# Side-chain recognition between a nanobody and a 3'-5' exoribonuclease

The target is a 3'-5' exoribonuclease from candidate-phyla bacteria.

Target sequence: MTFKPFTDNIIFYDTEFSSLDPYKGEIISIGAVKMNGEEFYCELEFDGEYSDWVKENLLYTLTAPKVSRAEAQELLLEFVGPNKPYMLAYVNQFDTIYTHKLFGGREVDRSPFYWLPLDFASVLVGLGYNPEVFKADDYTKLAKELGVPIKTGHTHNALDDAKFLREIYLALITKR

Starting nanobody (the binder), numbered sequentially along its chain: EVQLVESGGGLVQAGGSLRLSCVASGIIYPLLLQAWYRQPPGNERDWVATIIDSKERYADSVKGRFTVSRDNAKNTLYLQMNSLEPEDTATYYCWDNRKNIWGQGTLVTVSS

In silico complex, binder last:
């Protein structure tokens, strides 16, 4: 299977957020990896309510230093730079909406990312894969086909997930 | 291979000073955010200081006594600790946001 992307101006991106409610949910961690492999991670201060799922499954994994929401904006702007890369994320709608909210939510150009997001689940559909391949049983098969290492015992971490996304993507674009 | 290595810990009398270093290797792209944490014996890891490109932040317990700084040419983070108190006894860890990594720690013991 062959995948020929139209651009290399991509950042692989994953966030964890306080809930799936688009009105209340806010980013609580950011993981990002550039096409060249440069990595970024931060955890954000948040004073609002967490969903029950987040309390049970995410909070204990957030052990890095926290920054303010204003500091996270400054850090992400500096990391991403001025070239308006595409954000590539799995089920991108949440990552895009909550990142947009982080930057004030009023104008698309306040975010450091280009306004058109790339959704990796949709890329997999276009290639004939079931996008549920990131479930434990199914993604093992795709990773094996592509020669991507599967690490056991890792927890929910936005940077680790963004790095894995990049590894899968790179394998797809180099496969003939 | 990416590593953070702390050094400079040791035994010091109350009122003394130590300078901790954290050398990052294998990372050559720009750095915006690093931090120092400490873990007193039998306790959780506590925030000590953060350095962001243009600013420094300190925990109230160390403000005025500790100074965080870095030398970007050497890829090294520093923590200058003055007027040390027995309560500063802990293993000190550095953290680097570029790869979300912690060092292995350096032990500081402050005797009365």
């Amino acid at each position: 299977m062959t995948f020929k992307p139209f651009t290399d101006n991509i950042i692989f991106y994953d966030t964890e957020f306080s809930s799936l409610d688009p009105y209340k949910g806010e980013i609580i961690s950011i993981g990002a990896v550039k096409m060249n492999g440069e990595e970024f991670y931060c955890e954000l201060e948040f004073d609002g309510e967490y969903s029950d799922w987040v309390k049970e499954n995410l909070l204990y994994t957030l052990t890095a230093p926290k920054v303010s929401r204003a500091e996270a904006q400054e850090l992400l702007l500096e990391f991403v730079g001025p070239n308006k890369p595409y954000m590539l994320a799995y089920v991108n709608q949440f990552d895009t909406i909550y990142t947009h909210k982080l930057f004030g939510g009023r104008e698309v150009d306040r975010s450091p990312f280009y306004w058109l997001p790339l959704d990796f689940a949709s890329v997999l559909v276009g290639l004939g894969y079931n996008p549920e391949v990131f479930k434990a049983d199914d993604y093992t098969k795709l990773a094996k086909e592509l020669g991507v290492p599967i690490k056991t015992g890792h927890t929910h971490n936005a940077l680790d997930d963004a790095k894995f996304l990049r590894e899968i993507y790179l394998a797809l674009i180099t496969k003939r | 291979e990416v590593q953070l290595v702390e050094s400079g810990g040791g035994l010091v009398q109350a009122g003394g000073s130590l300078r901790l270093s954290c050398v990052a290797s294998g990372i050559i792209y720009p750095l915006l955010l690093q931090a120092w944490y400490r873990q007193p014996p039998g306790n959780e890891r506590d925030w000590v200081a953060t350095i962001i490109d243009s600013k420094e932040r300190y925990a109230d317990s160390v403000k005025g006594r500790f100074t965080v700084s870095r030398d970007n040419a050497k890829n090294t983070l520093y923590l200058q600790m003055n007027s040390l108190e027995p309560e500063d006894t802990a293993t000190y860890y550095c953290w680097d946001n570029r790869k979300n990594i912690w060092g292995q720690g350096t032990l500081v013991t402050v005797s009365s």

Every structure here, and every gain, loss or lack of change in binding, is a computed estimate rather than a measurement.

## Trial 1: Arg57→Lys

Arg57, in the binder's CDR2, forms a salt bridge with target Glu71. With lysine in its place, predicted affinity is essentially unchanged. Lys57 makes the same bridge, so either positive group appears adequate here. The starting design remains the template, the best design so far, on which each mutation is made and against which it is judged.

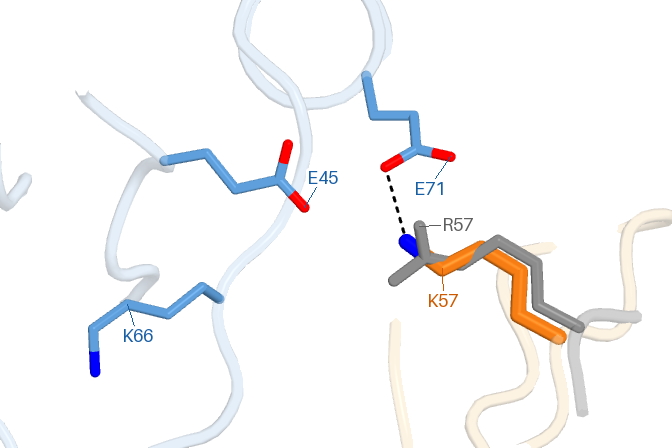
Arg57→Lys near target Glu45, Lys66 and Glu71, with the old side chain gray, the new one orange and target residues blue. These views use one predicted model apiece and draw its polar contacts as dashes; a bond that most other predictions lack is treated as absent in the text.

## Trial 2: Tyr29→Asp

In CDR1, Tyr29 rests against target Glu38 and Glu39 and hydrogen-bonds to the Glu39 backbone. The aspartate variant is predicted to bind far worse and is discarded. It cannot be placed reliably on the target, plausibly because a broad ring gives way to a negative charge beside the glutamates.

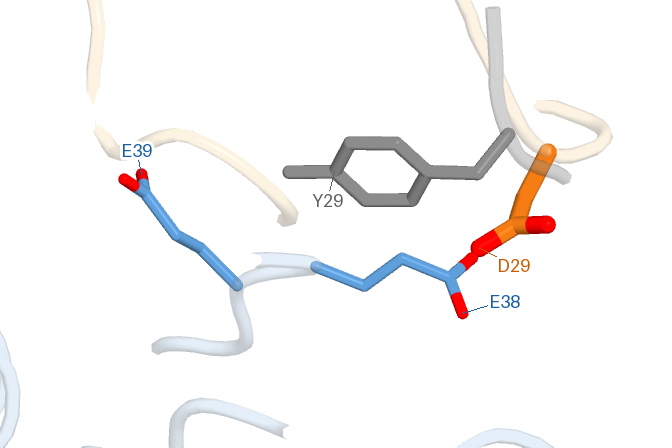
Tyr29→Asp with target Glu38 and Glu39.

## Trial 3: Lys99→Gly

Lys99 of CDR3 lies along target Glu39 and forms a salt bridge with it. Removing the side chain increases predicted affinity, and Gly99 enters the template. The glycine only grazes target Glu39 and Leu159, so contacts do not explain the gain. An exposed salt bridge can be worth little, and glycine may let the loop bend more comfortably.

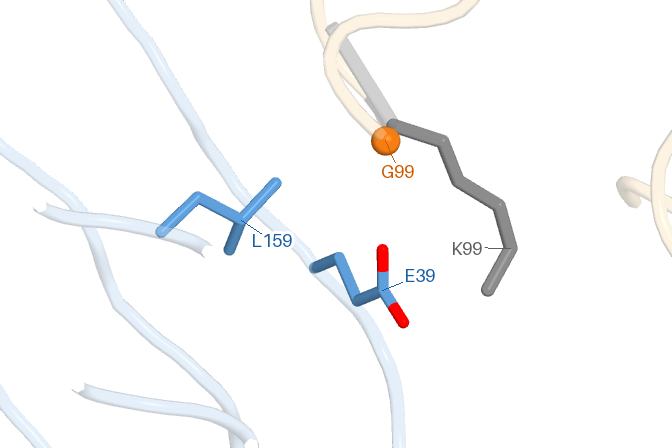
Lys99→Gly with target Glu39 and Leu159.

## Trial 4: Asn97→Ser

Asn97, also in CDR3, hydrogen-bonds to the backbone of target Tyr41 through both its main chain and its side chain. Predicted affinity decreases sharply with serine, and the template keeps asparagine. The main-chain bond survives but the side-chain bond does not, probably because serine is too short. A new hydrogen bond from binder Arg57 to the backbone of target Lys66 fails to compensate.

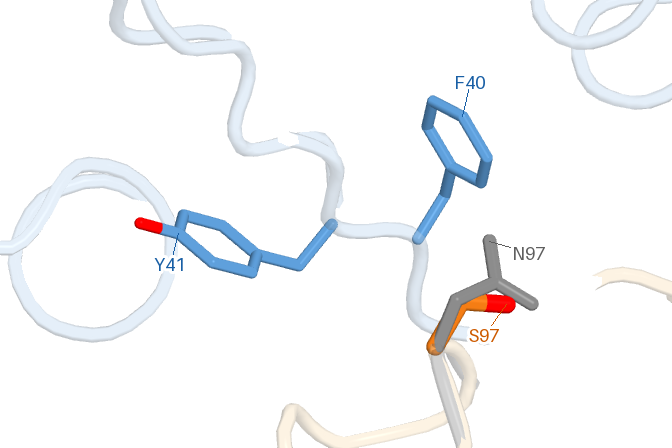
Asn97→Ser with target Phe40 and Tyr41.

## Trial 5: Tyr29→Val

In the current template, binder Tyr29 contacts target Glu38 and hydrogen-bonds to the Glu39 backbone. The valine variant is predicted to bind worse and is set aside. Val29 scarcely reaches Glu38. Nearby, binder Leu31 gains contact with target Leu75 and Glu78, while binder Leu32 loses target Phe40 and Glu78. Since valine is uncharged, the two mutations at this position suggest that tyrosine's reach and hydrogen bonding matter, beyond simply avoiding a negative charge.

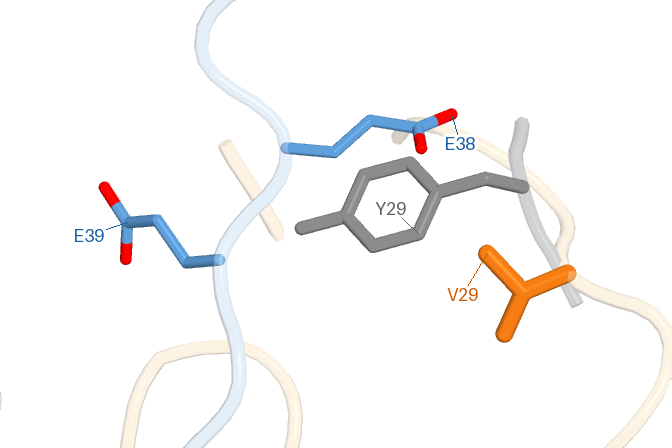
Tyr29→Val with target Glu38 and Glu39.

## Trial 6: Leu33→Met

Leu33 of CDR1 makes a hydrophobic contact with target Val67. Methionine leaves predicted affinity about level, so leucine stays. The longer, flexible chain reaches target Pro65 and Leu75 as well as Val67, but touching more residues need not mean a better fit.

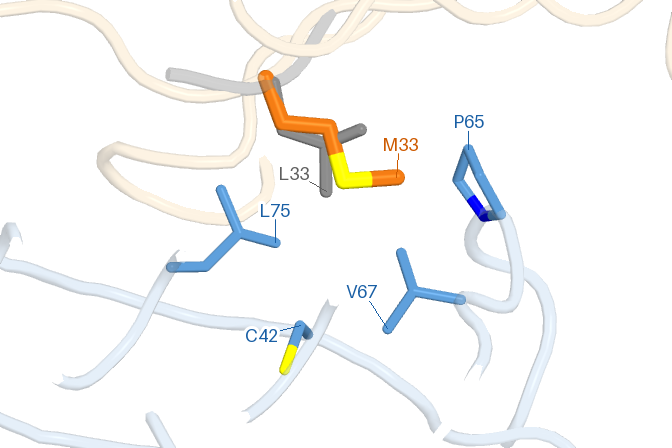
Leu33→Met with target Cys42, Pro65, Val67 and Leu75.

## Trial 7: Lys55→Leu

Lys55, in CDR2, only brushes target Glu74 in this template. Leucine brings a large decrease in predicted affinity and is not retained. Leu55 has no persistent contact with the target. So light a contact hardly accounts for the loss, but lysine's charge may attract the acidic surface around Glu71 and Glu74 without a fixed pairing.

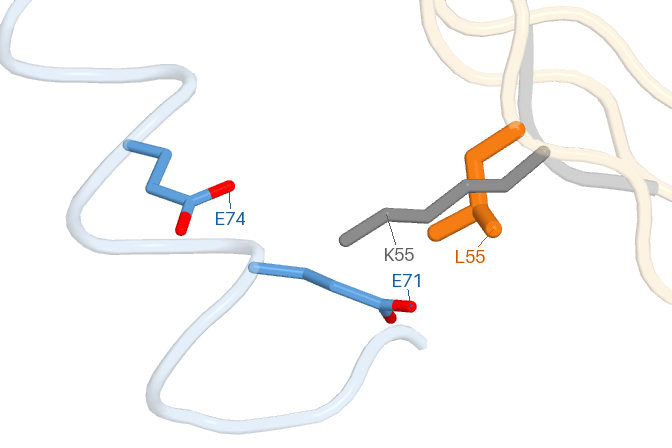
Lys55→Leu with target Glu71 and Glu74.

## Trial 8: Arg57→Lys

In the template carrying Gly99, binder Arg57 forms salt bridges with target Glu45 and Glu71. The lysine variant is predicted to bind better and becomes the template. Lys57 gives up Glu45 but keeps the bridge to Glu71 and also packs against that residue, perhaps a snugger arrangement. The same mutation was neutral in trial 1, so its value seems to depend on the rest of the binder.

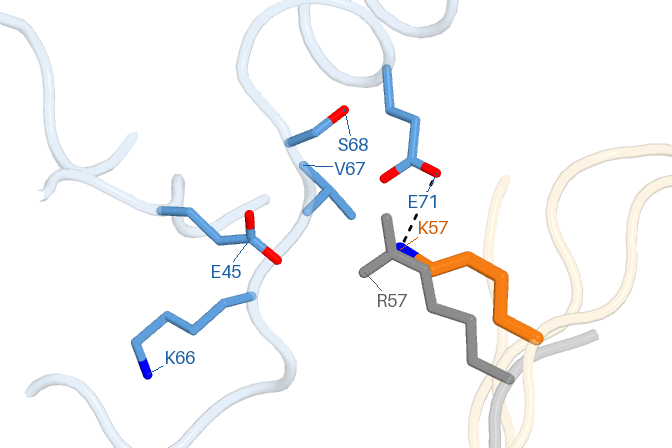
Arg57→Lys with target Glu45, Lys66, Val67, Ser68 and Glu71.

## Trial 9: Ser54→Asp

Ser54 sits in CDR2 without any lasting contact with the target. Aspartate makes no appreciable difference to predicted affinity, and the template is unchanged. Asp54 likewise stays clear of the target, which probably explains why its charge is tolerated, although binder Lys57 loses its packing against target Glu71.

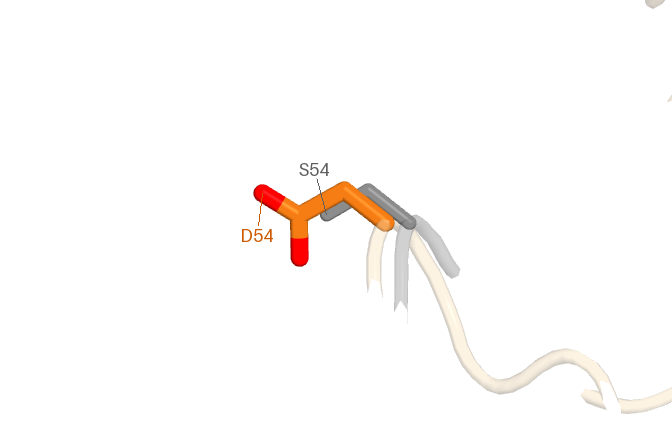
Ser54→Asp, with no target residue close enough to be drawn.

## Trial 10: Ile52→Trp

Ile52 of CDR2 leans on Glu71 and Leu75 of a target helix. Predicted affinity decreases when tryptophan replaces it, so isoleucine stays. Trp52 keeps those contacts and adds target Glu74, but binder Leu33 loses target Val67. The bulky ring may hold the neighboring hydrophobic surfaces apart.

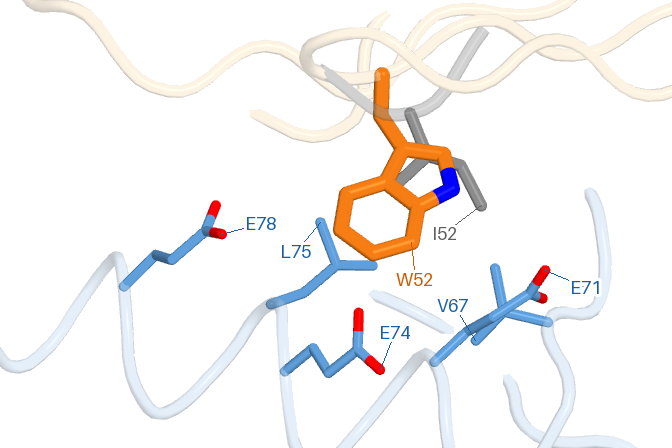
Ile52→Trp with target Val67, Glu71, Glu74, Leu75 and Glu78.

## Trial 11: Trp95→Phe

In CDR3, Trp95 covers Ala64 and Pro65 of a target loop. The phenylalanine variant is predicted to bind much worse and is dropped. Phe95 touches the same residues, while binder Lys57 no longer packs against target Glu71. That packing also disappears in the neutral trial 9, so a likelier cause is that the smaller ring covers the loop less fully.

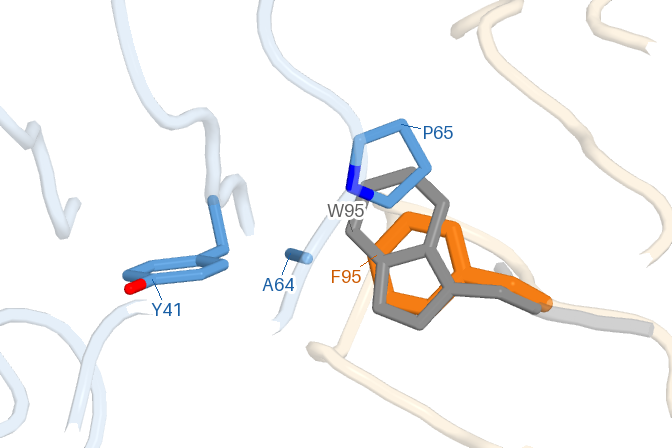
Trp95→Phe with target Tyr41, Ala64 and Pro65.

## Trial 12: Asn100→Gln

Asn100 of CDR3 sits against target Tyr41. Lengthening it to glutamine decreases predicted affinity greatly, and asparagine is kept. No dependable binding arrangement emerges for the variant. The amide group is the same, so the extra methylene may crowd the site or disturb the loop.

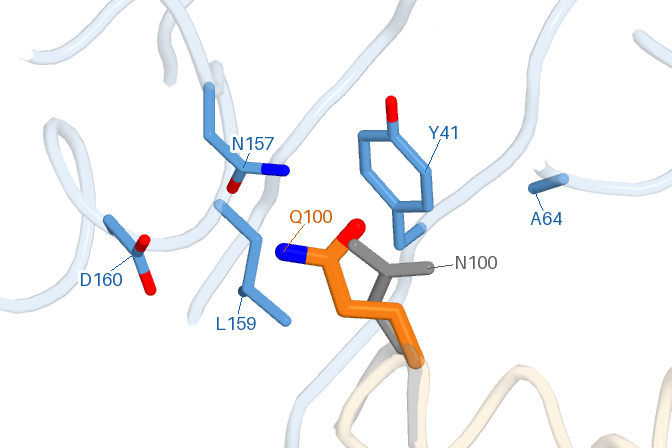
Asn100→Gln with target Tyr41, Ala64, Asn157, Leu159 and Asp160.

## Trial 13: Asn97→Asp

Binder Asn97 still holds the backbone of target Tyr41 through main-chain and side-chain hydrogen bonds. With aspartate, the nanobody is predicted to bind far worse, so the template stands. The variant's position on the target is uncertain. Aspartate has nearly asparagine's shape, but it is charged and cannot donate a hydrogen bond. Together with serine, it suggests that this site needs a neutral donor of the right length.

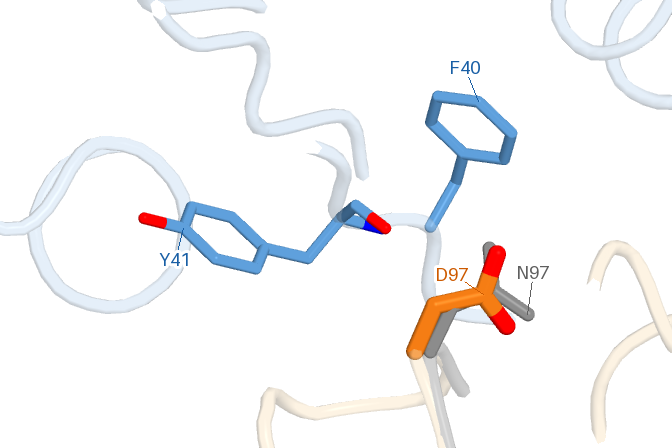
Asn97→Asp, with the variant laid onto the template's pose beside target Phe40 and Tyr41.

## Trial 14: Asp53→Gly

Asp53 of CDR2 places its negative charge close to target Glu78. Predicted affinity increases with glycine, and the mutation is carried forward. Gly53 makes no stable target contact, so relief of repulsion is a likely cause, perhaps helped by backbone flexibility.

CDR1 also rearranges. Binder Ile27 now packs against target Glu38, while binder Tyr29 trades its Glu38 packing and its bond to the Glu39 backbone for a hydrogen bond to Glu38 and packing against Glu78. Binder Leu32 leaves target Phe40.

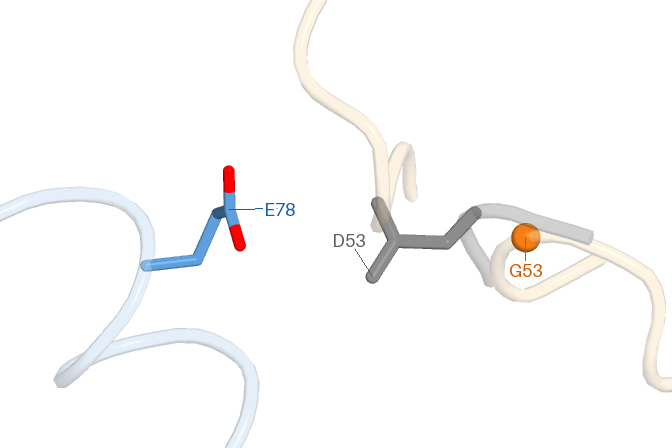
Asp53→Gly with target Glu78.

## Trial 15: Ala35→Pro

Ala35, at the end of CDR1, sets its methyl group against target Pro65. Proline causes a steep decrease in predicted affinity and is not adopted. Pro35 still touches Pro65, but the nanobody shifts on the target. Binder Ile27 and Tyr29 lose their newly gained contacts, Tyr29 returns to packing against target Glu38, and binder Leu32 meets target Glu78. Proline, rigid and lacking a backbone NH, probably distorts the strand supporting this face.

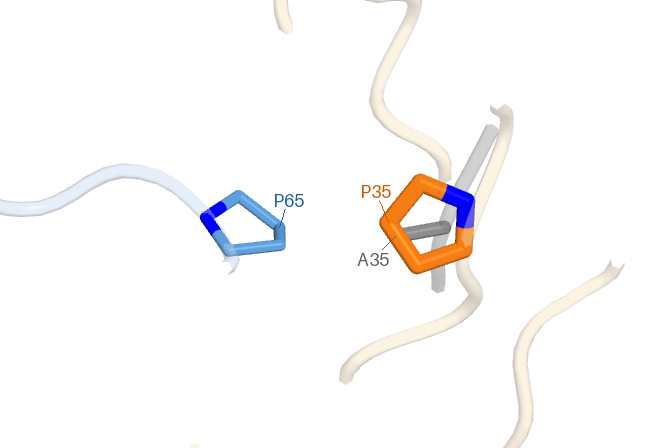
Ala35→Pro with target Pro65.

## Trial 16: Leu33→Ile

Binder Leu33 now contacts both Val67 and Leu75 of the target. The isoleucine variant is predicted to bind much worse, leaving the template as it is. Ile33 retains only Leu75. Binder Ile27 loses target Glu38, and binder Tyr29 moves from Glu78 back to its original contacts with Glu38 and Glu39. The two isomers are similarly hydrophobic, so branching next to the backbone is the likely misfit.

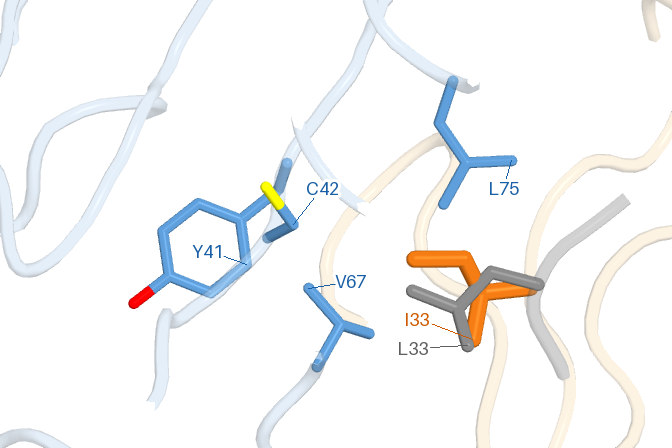
Leu33→Ile with target Tyr41, Cys42, Val67 and Leu75.

## Trial 17: Leu33→Met

Binder Leu33 again starts against target Val67 and Leu75. With methionine, predicted affinity decreases, and leucine is retained. Met33 touches both residues, yet CDR1 reverts: Ile27 leaves target Glu38, Tyr29 resumes its Glu38 packing and Glu39 backbone bond in place of its newer contacts, and Leu32 regains target Phe40. Methionine may have been neutral in trial 6 because that template did not yet have the newer CDR1 arrangement to lose.

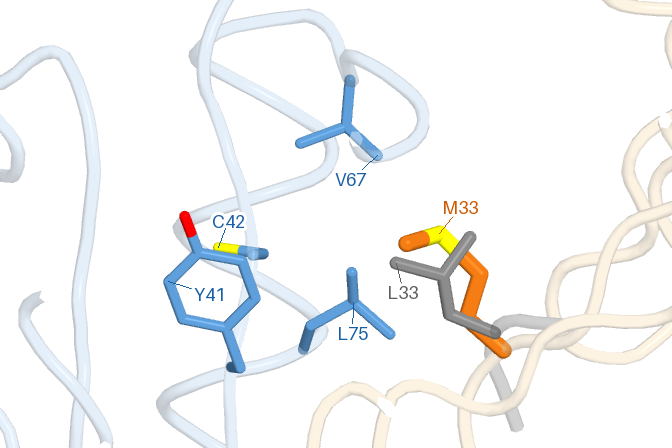
Leu33→Met with target Tyr41, Cys42, Val67 and Leu75.

## What the target favors in a binder

The best design overall comes from trial 14 and carries Asp53→Gly, Arg57→Lys and Lys99→Gly. It is predicted to bind far better than the starting nanobody, with a confidently modelled interface.

Final sequence: EVQLVESGGGLVQAGGSLRLSCVASGIIYPLLLQAWYRQPPGNERDWVATIIGSKEKYADSVKGRFTVSRDNAKNTLYLQMNSLEPEDTATYYCWDNRGNIWGQGTLVTVSS

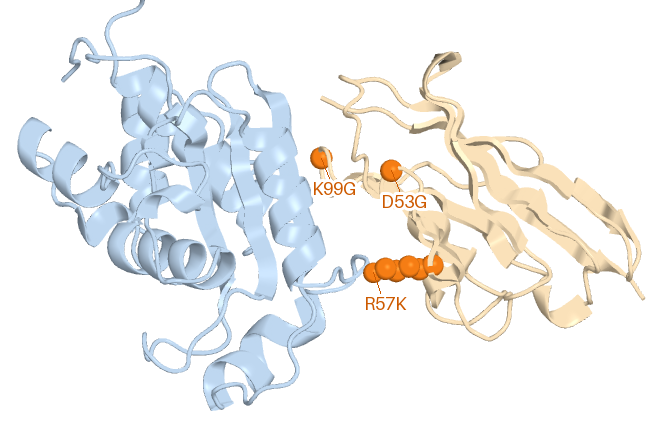
The whole final complex, with the target pale blue, the binder pale orange and side chains that differ from the start as orange spheres.

The predictions favor closely fitted hydrophobic side chains over the target's Ala64, Pro65, Val67 and Leu75. The binder supplies leucine at 33, a small alanine at 35, isoleucine at 52 and a broad tryptophan at 95. Framework Tyr37, which is not varied, adds contact with target Pro65 and a hydrogen bond to the Thr63 backbone.

At target Tyr41, the predictions favor short, neutral amides, with binder Asn97 bonding to the backbone and Asn100 packing alongside. The target's glutamates suit a long, hydrogen-bonding tyrosine at binder position 29, which spans Glu38 and Glu78, and lysines at 55 and 57, both paired with Glu71 in the final model. Glycine is preferred to the original charged residues at 53 and 99.

The predictions argue against negative charge at binder positions 29, 53 and 97, loss of positive charge at 55, extra bulk at 52 or 100, a smaller ring at 95, proline at 35, and isoleucine or methionine at 33.